Reading a nanobody interface on chorismate mutase

The target is a chorismate mutase from Sporomusaceae: MVNILRGVRGATTVINNDRQEISVRVIELLNEIVKENGLEKEDIAAAIFSSTPDLNAGFPAVGARMLGWNEVPLFGTQEVECPDALPRCIRVLILWNTDRNQNQIKHIYLHHAVALRQDIADQPV

The starting binder is a nanobody: QVQLQESGGGLVQAGGSLRLSCAASGSSSIIKLMGWYRQAPGKQREFVAISYLDLIFYAGSVKGRFTISRDNAKNTVYLQMNSLEPEDTAVYYCNVALRYGEYWGQGTQVTVSA

Backbone model:
Amino acid sequence: MVNILRGVRGATTVINNDRQEISVRVIELLNEIVKENGLEKEDIAAAIFSSTPDLNAGFPAVGARMLGWNEVPLFGTQEVECPDALPRCIRVLILWNTDRNQNQIKHIYLHHAVALRQDIADQPV
Amino acid sequence: QVQLQESGGGLVQAGGSLRLSCAASGSSSIIKLMGWYRQAPGKQREFVAISYLDLIFYAGSVKGRFTISRDNAKNTVYLQMNSLEPEDTAVYYCNVALRYGEYWGQGTQVTVSA
């Protein structure tokens, strides 16, 4: 069985720009990604987080460290500031080694981030 | 469809205590994320406390005074509020999050008099 580098996407939202709420919503998101994809920490090459500009009270990577992802490279960045973008949103891209085909990867969108689901984003004009 | 019923609000003097309760019905499984938010008149709804399974998180303004707990068999979350201050006066909302749904109670009023 041959593992290939693939990406899984996730997103969630928070109600307040609050350090503790950011951490718990990231923990929830990462747990769902792990559960739905059978993801093992040892297979993760990197996890890249982004926060919308209205979220500056905490780092999403703290949630990953609270889950014991201490050996996983974690990177954080800010989303492009766009007036009509979904507010208070945290996104993650996890790169991992897996034997899944591209169409078998389950991307996870929680809370108000359900508006970002791939099936909605791929719809024609 | 999950339905939430808050109880336990009321009027209390500063320094007093209240215990809020929120029972979730309509779910056959344990609800992983349960919490409390509050909204004072003219202000945005703000985070108070969240329980994600055994993990517990508090807003800085209530840490040490409020305690969240849960009874998973009843899908019920509690908020023990001690050392109440007039600034704690708000409508308190129960929040329950499922994978593709987030539910709110109608709220319970907490009023703390000086």

The site spans a helical stretch of the target from Q20 to E36, the neighboring loop residues I15, N16 and D18, the helix residue M66, and a segment from Y109 to R117. It mixes hydrophobic side chains with charged ones. Numbering is sequential along each chain, with no antibody numbering scheme.

Nothing here has been measured: all structures and binding effects are model predictions. Each round mutates the binder's best design so far, called the incumbent.

Round 1 tries K32L/Y52W/E102D. In CDR1, K32 forms a salt bridge with target E32 and lies near the like-charged target K35. In CDR2, Y52 rests on target V24, I27 and E28 and hydrogen-bonds to target N31. In CDR3, E102 pairs with target R25 and hydrogen-bonds to target H111. Keep or toss, binding-wise?

Prediction: Toss; modelled binding is far worse, and no reliable pose emerges. Leucine cannot form a salt bridge and tryptophan may fit poorly, but their effects cannot be separated.

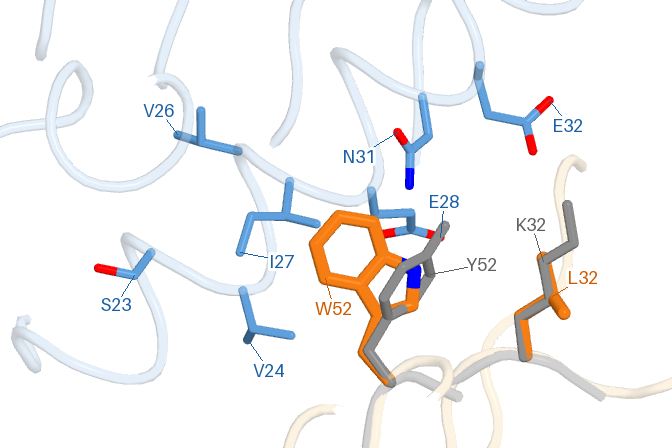
Y52W and K32L on the earlier pose near target V24, I27, N31 and E32, with old side chains gray, new ones orange and target residues blue. Throughout, dashed lines are the polar contacts of just the one model drawn; some don't hold up in repeat predictions, and the text doesn't count them.

Round 2 tries L33E/R99Y/E102W. L33 in CDR1 leans on target R25, R99 in CDR3 forms salt bridges with target E32 and E36, and E102 pairs with target R25. Would one anticipate weaker binding than the incumbent's?

Prediction: Yes, much weaker binding is anticipated. The model cannot place this variant with confidence. Replacing complementary charges with bulky aromatics is a plausible cause.

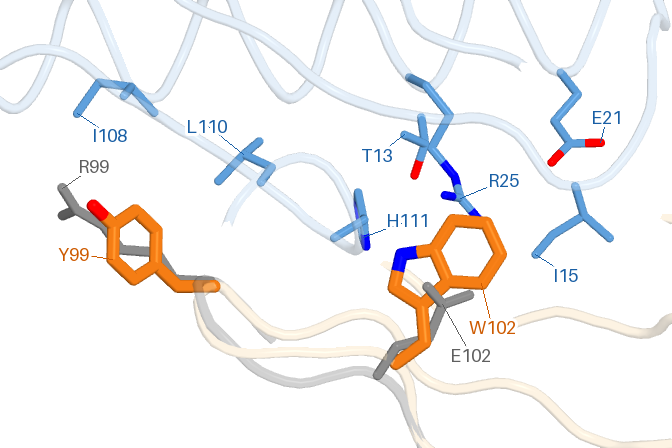
R99Y and E102W on the earlier pose near target I15, R25, L110 and H111.

Round 3 tries Y52F/L55V/E102Y. Y52 hydrogen-bonds to target N31, its CDR2 neighbor L55 touches target I27, and E102 pairs with target R25. Can this set be regarded as beneficial for engaging the target?

Prediction: No, it is computed to be highly detrimental, and the pose is uncertain. Even modest mutations may add up: phenylalanine lacks the hydroxyl and valine has less reach, while tyrosine at 102 removes a charge.

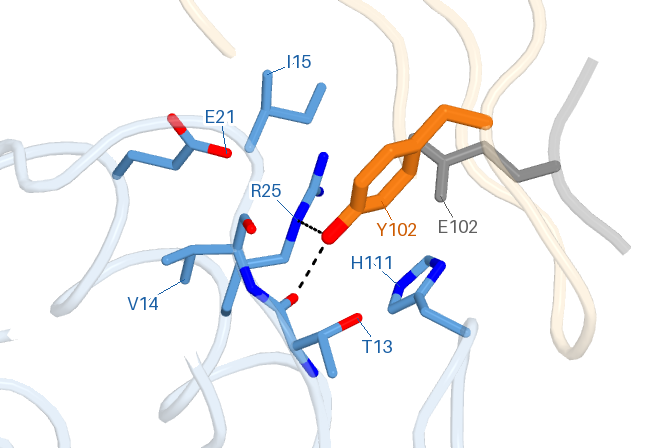
E102Y near target I15, E21, R25 and H111.

Round 4 tries K32Q/I50W/R99V. K32 and R99 both pair with target E32, and I50 in CDR2 sits against target V24. Keep or toss?

Prediction: Toss; expected binding falls sharply, with no dependable pose. The binder gives up positive charge facing an acidic patch, and tryptophan may be too large for the space at 50.

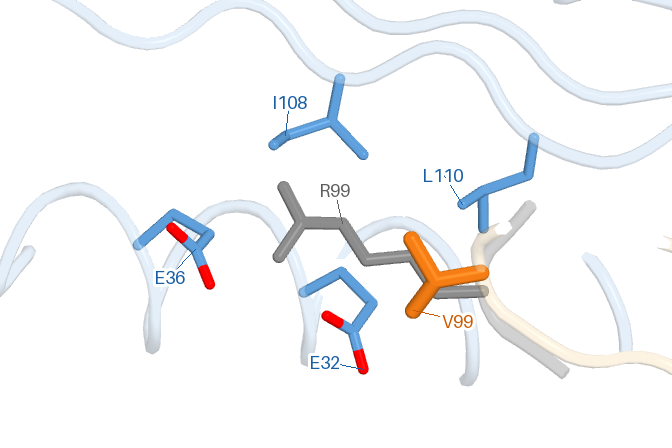
R99V on the earlier pose near target E32, E36 and L110.

Round 5 tries I50Y/A59V/A97Y. I50 contacts target V24, A59 in CDR2 has no lasting contact, and A97 in CDR3 grazes target E28 and H111. Would one expect this variant to bind less well?

Prediction: Yes, far weaker binding is expected, and the complex is not confidently modelled. Every mutation adds volume, so crowding is a reasonable guess.

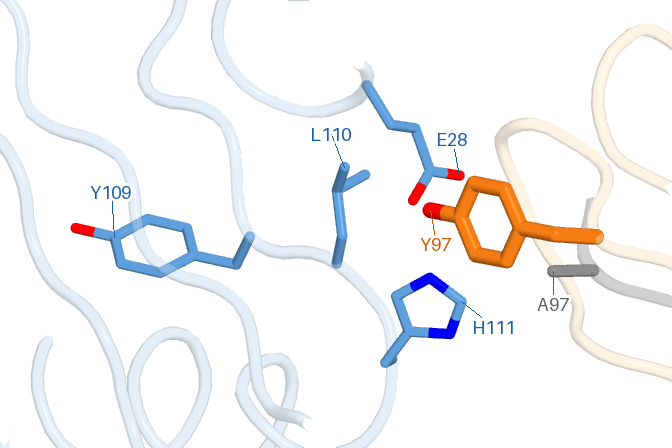
A97Y near target E28, Y109, L110 and H111.

Round 6 tries L33S/N95K. L33 lies against target R25, which N95 in CDR3 only brushes. Does this pair benefit engagement?

Prediction: No, the modelled harm is large, and no trustworthy pose results. Serine offers little packing surface, and lysine may be repelled by the target's arginine.

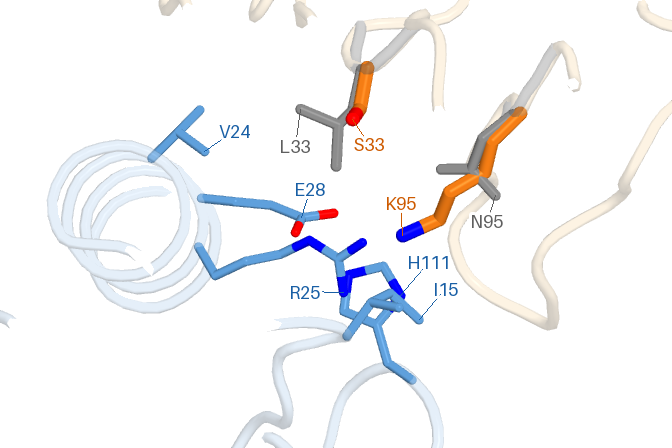
L33S and N95K on the earlier pose near target V24, R25 and E28.

Round 7 tries L33M/R99K. L33 touches target R25, while R99 pairs with target E32 and E36. Keep or toss, binding-wise?

Prediction: Keep; modelled binding improves, and this variant becomes the incumbent. M33 contacts target E28 as well as R25. K99 gives up target E36 but retains the bridge to target E32, packs against target L110 and makes a backbone-to-backbone hydrogen bond with target H111. Lysine may seat CDR3 better while preserving the charge, although flexible methionine could share the credit.

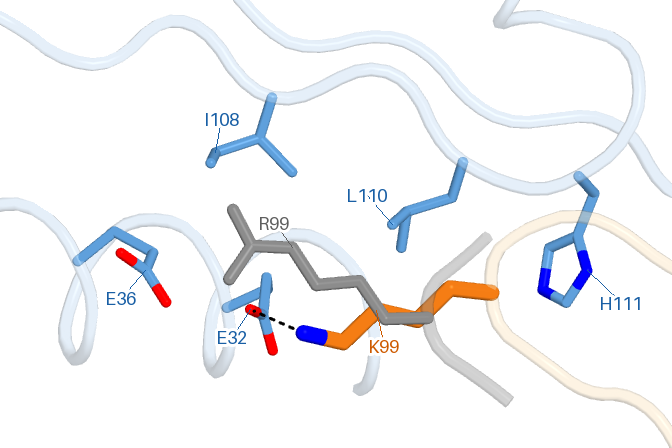
R99K near target E32, E36, L110 and H111.

Round 8 tries K32D/M33I. In the incumbent, K32 is close to target K35 and no longer bridges to target E32. M33 lies on target R25 and E28. Would one anticipate weaker binding?

Prediction: Yes, much weaker binding is anticipated. D32 finds no steady partner, I33 touches target V24 and E28 but leaves R25, and binder I50 gains contact with target E21. Aspartate might seem suited to target K35, but nearby target glutamates may repel it. Isoleucine's branching could also alter the fit.

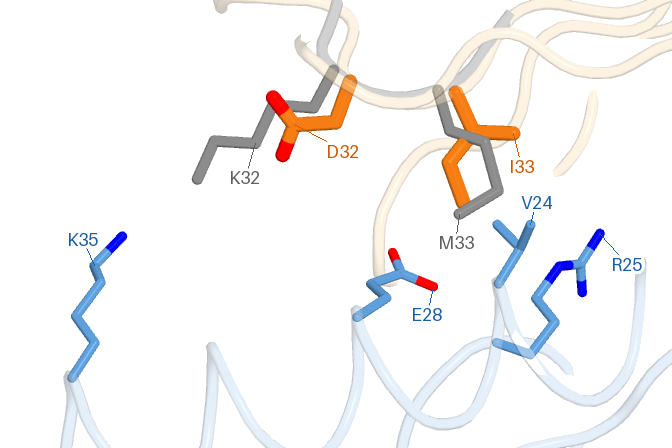
M33I and K32D near target V24, R25, E28 and K35.

Round 9 tries K32N/Y52T/Y100N. K32 sits near target K35, Y52 covers target V24, I27 and E28, and Y100 in CDR3 rests on target V114. Can this set be regarded as beneficial?

Prediction: No, it is computed to be very damaging, leaving the pose unresolved. Small polar side chains probably cannot replace the tyrosines' packing surface.

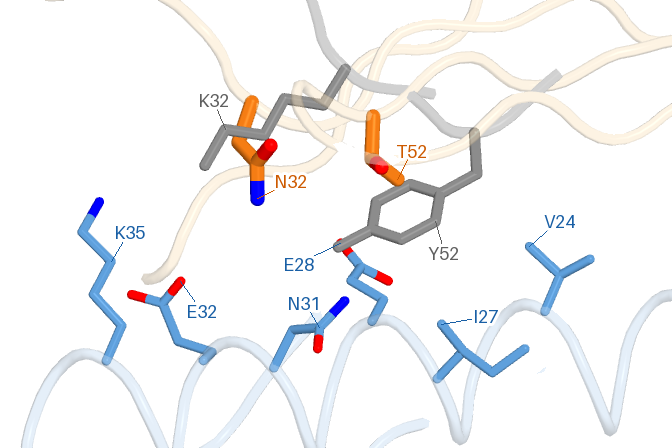
Y52T and K32N near target V24, I27, N31 and K35.

Round 10 tries L98N/Y100F in CDR3. The L98 backbone hydrogen-bonds to target H111, and Y100 contacts target V114. Keep or toss?

Prediction: Either; modelled binding is about the same, so the incumbent stays. Neither new residue holds a steady contact, and K99 loses its salt bridge to target E32 and its contacts with target L110 and H111. New hydrogen bonds, from framework Y37 to target R25 and from binder E102 to target H111, may compensate.

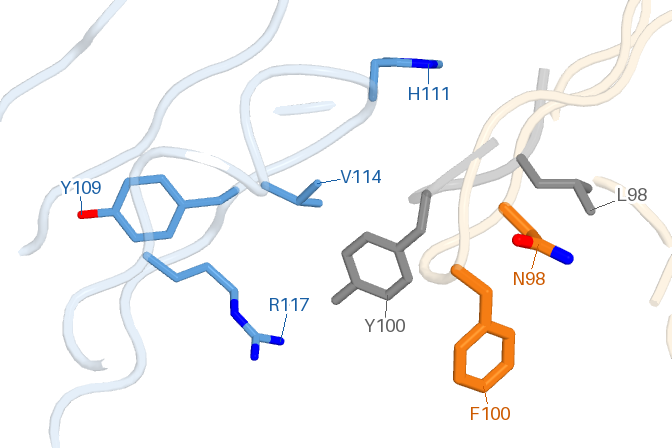
Y100F and L98N near target Y109, H111, V114 and R117.

Round 11 tries Y52R/Y58T/K99Q. Y52 lies across the target helix, Y58 in CDR2 skims target Q20, and K99 engages target E32, L110 and H111. Would one expect this variant to bind less well?

Prediction: Yes, a steep drop is expected, with no convincing pose. Arginine probably substitutes poorly for a flat ring on hydrophobic residues, and glutamine cannot form a salt bridge.

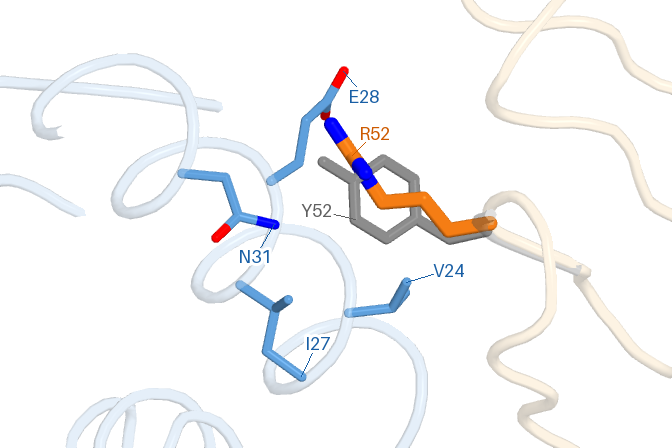
Y52R on the earlier pose near target V24, I27, E28 and N31.

Round 12 tries L98R/Y100F. L98 bonds to target H111 through its backbone, and Y100 leans on target V114. Does this pair benefit engagement?

Prediction: No, it is inconsequential in the model, and the incumbent stands. R98 keeps the backbone bond and F100 keeps the packing. A backbone contact can accommodate different side chains, and the hydroxyl at 100 appears dispensable.

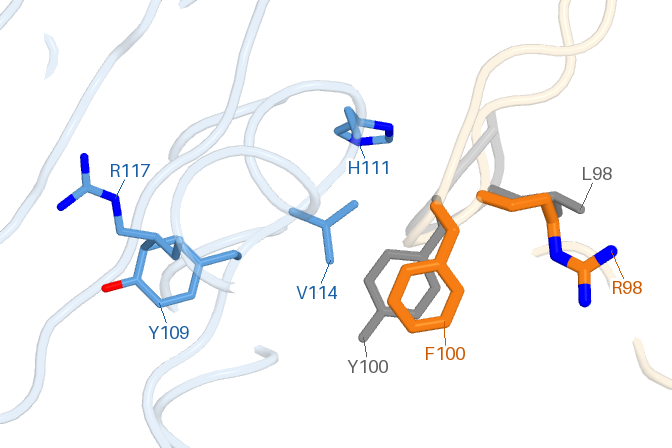
Y100F and L98R near target Y109, H111, V114 and R117.

Round 13 tries M33W/F57M/E102Q. M33 touches target R25 and E28. F57 in CDR2 nestles among target Q20, V24, I27 and M66, while E102 contacts target I15 and pairs with R25. Keep or toss, binding-wise?

Prediction: Toss; computed binding is much worse, and the placement is unreliable. Added bulk at 33, the missing ring at 57 and the lost charge at 102 could each contribute.

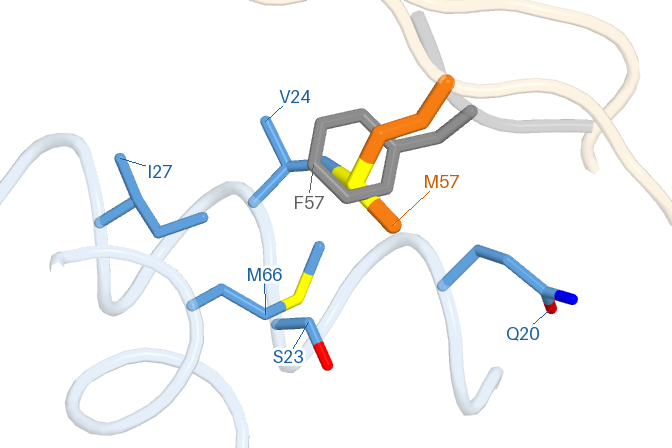
F57M near target Q20, V24, I27 and M66.

Round 14 tries M33L/G101N/E102D. M33 lies on target R25 and E28, G101 in CDR3 grazes target H111, and E102 touches target I15 and pairs with R25. Would one anticipate weaker binding?

Prediction: No, comparable binding is anticipated, and the incumbent remains. L33 contacts target E28, N101 has no steady partner, and D102 trades target R25 for packing and a hydrogen bond with target H111. Binder L98 loses its bond to target H111, and K99 loses its bridge to target E32 and its packing on target L110. Meanwhile, framework Y37 bonds to target R25 and framework F47 reaches target E21. The shorter acid seems acceptable because contacts can rearrange.

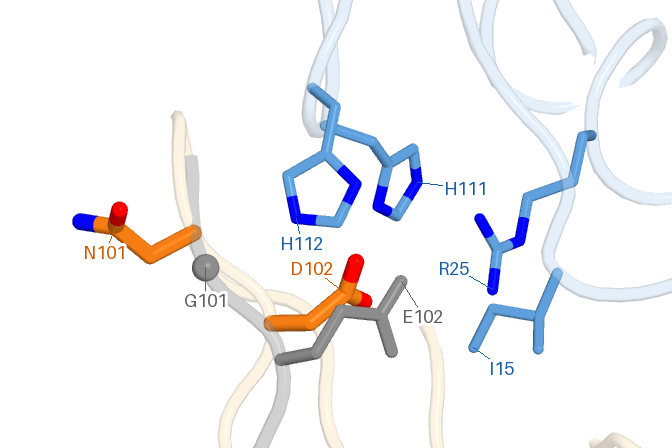
E102D and G101N near target I15, R25 and H111.

Round 15 tries I30P/A97P/G101A. I30 in CDR1 makes no lasting contact, A97 brushes target R25 and H111, and G101 brushes target H111. Can this set be regarded as beneficial?

Prediction: Yes, it is modelled as beneficial and becomes the incumbent. P97 packs against target R25 and H111, while P30 and A101 have no steady partners. Binder M33 lets go of target R25, and binder E102 of target I15. All three mutations restrict backbone motion, so stiffer loops may help alongside the new packing, though no mutation is tested alone.

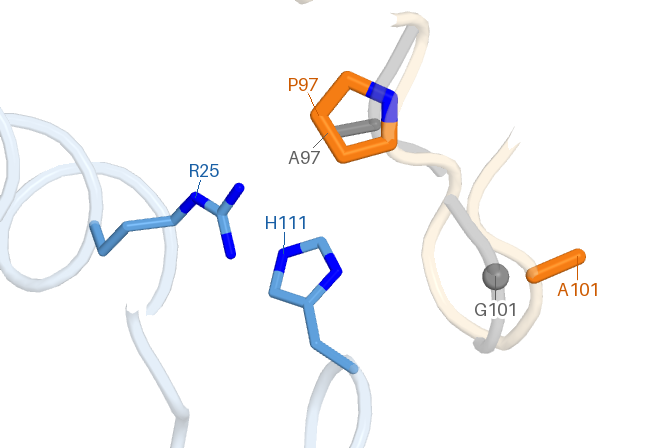
A97P and G101A near target R25 and H111.

Round 16 tries Y52H/F57Q. Both original rings cover target V24 and I27, with Y52 also bonding to target N31 and F57 reaching target M66. Keep or toss?

Prediction: Toss; expected binding worsens greatly, and the model settles on no clear pose. Smaller, more polar side chains probably cover this hydrophobic patch poorly.

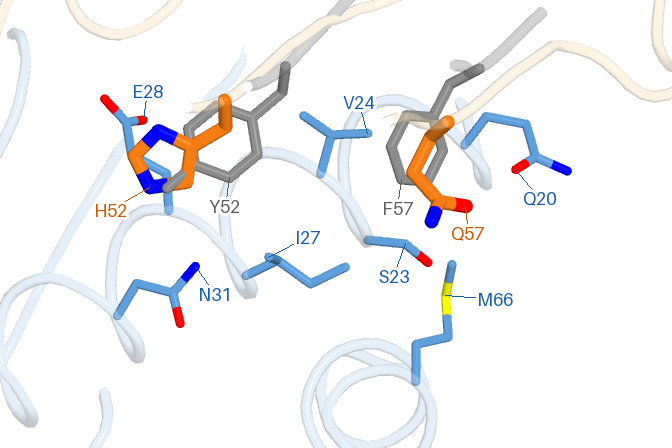
F57Q and Y52H near target V24, I27, N31 and M66.

Round 17 tries M33I/P97I/E102Y. M33 contacts target E28, P97 fits against target R25 and H111, and E102 pairs with target R25. Would one expect this variant to bind less well?

Prediction: Yes, far weaker binding is expected, without a credible pose. Branched side chains may disturb the close fit, and tyrosine removes the acid facing the target's arginine.

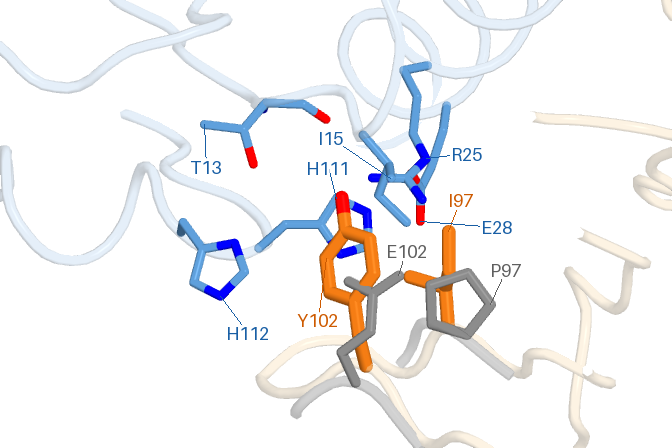
E102Y and P97I on the earlier pose near target R25, E28 and H111.

Round 18 tries Y52G/Y58K/Y100M. Y52 spans target V24 to N31, Y58 just meets target Q20, and Y100 rests on target V114. Does this set benefit engagement?

Prediction: No, the computed loss is large, and the pose is doubtful. Glycine removes the whole side chain at 52, a likely cost, although the other mutations may matter too.

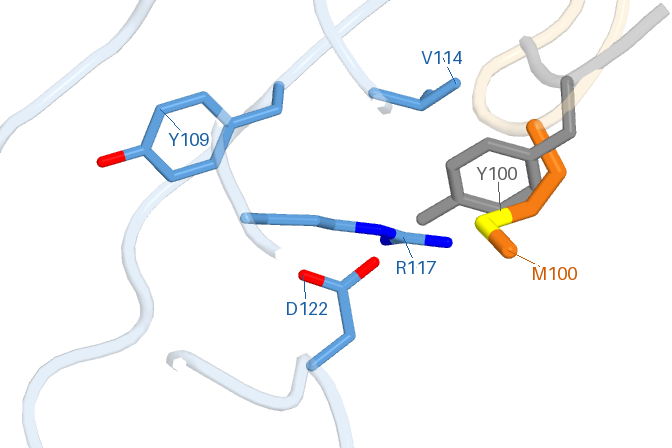
Y100M near target Y109, V114 and R117.

Round 19 tries M33V/F57M/L98V. M33 touches target E28, F57 packs among target Q20, V24, I27 and M66, and the L98 backbone bonds to target H111. Keep or toss, binding-wise?

Prediction: Toss; modelled binding is far worse, with no secure pose. Valine has less reach at 33, and methionine may fill the ring's place poorly at 57. Position 98 has tolerated other side chains, though valine's branching could still interfere.

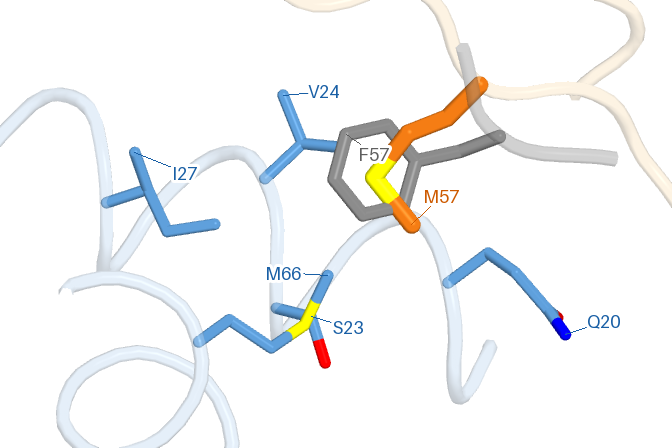
F57M near target Q20, V24, I27 and M66.

The best design is the round 15 incumbent, carrying I30P/L33M/A97P/R99K/G101A. Its interface is confidently modelled, and it is predicted to bind far better than the starting nanobody.

Its sequence is: QVQLQESGGGLVQAGGSLRLSCAASGSSSPIKMMGWYRQAPGKQREFVAISYLDLIFYAGSVKGRFTISRDNAKNTVYLQMNSLEPEDTAVYYCNVPLKYAEYWGQGTQVTVSA

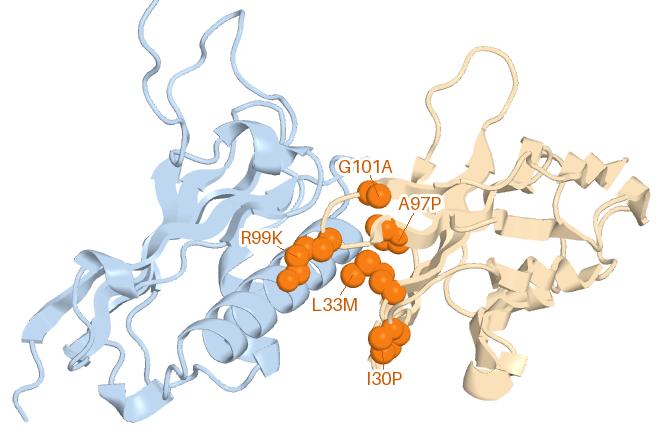
The final complex, with the target pale blue, the binder pale orange and side chains that differ from the start as orange spheres.

The predictions favor a binder that covers target V24 and I27 with the rings of Y52 and F57, supported by I50 and L55, while Y52 hydrogen-bonds to target N31. The framework, never mutated here, adds Y37, R45, F47 and W104 along the target's I15 to E21 stretch. At binder position 33, methionine or leucine suits target E28.

In CDR3, the predictions favor compact proline at 97 against target R25 and H111, lysine at 99 toward target E32 and L110, an aromatic ring at 100 by target V114, and an acid at 102 near target R25 and H111. Positions 98 and 101 allow some variety, and stiffer loops may help.

They disfavor replacing Y52, F57 or K32, enlarging I50, placing tryptophan, polar or beta-branched residues at 33, and removing the charge at 99 or 102. Because every round combines mutations, these cautions describe recurring patterns and do not establish the effect of any single change.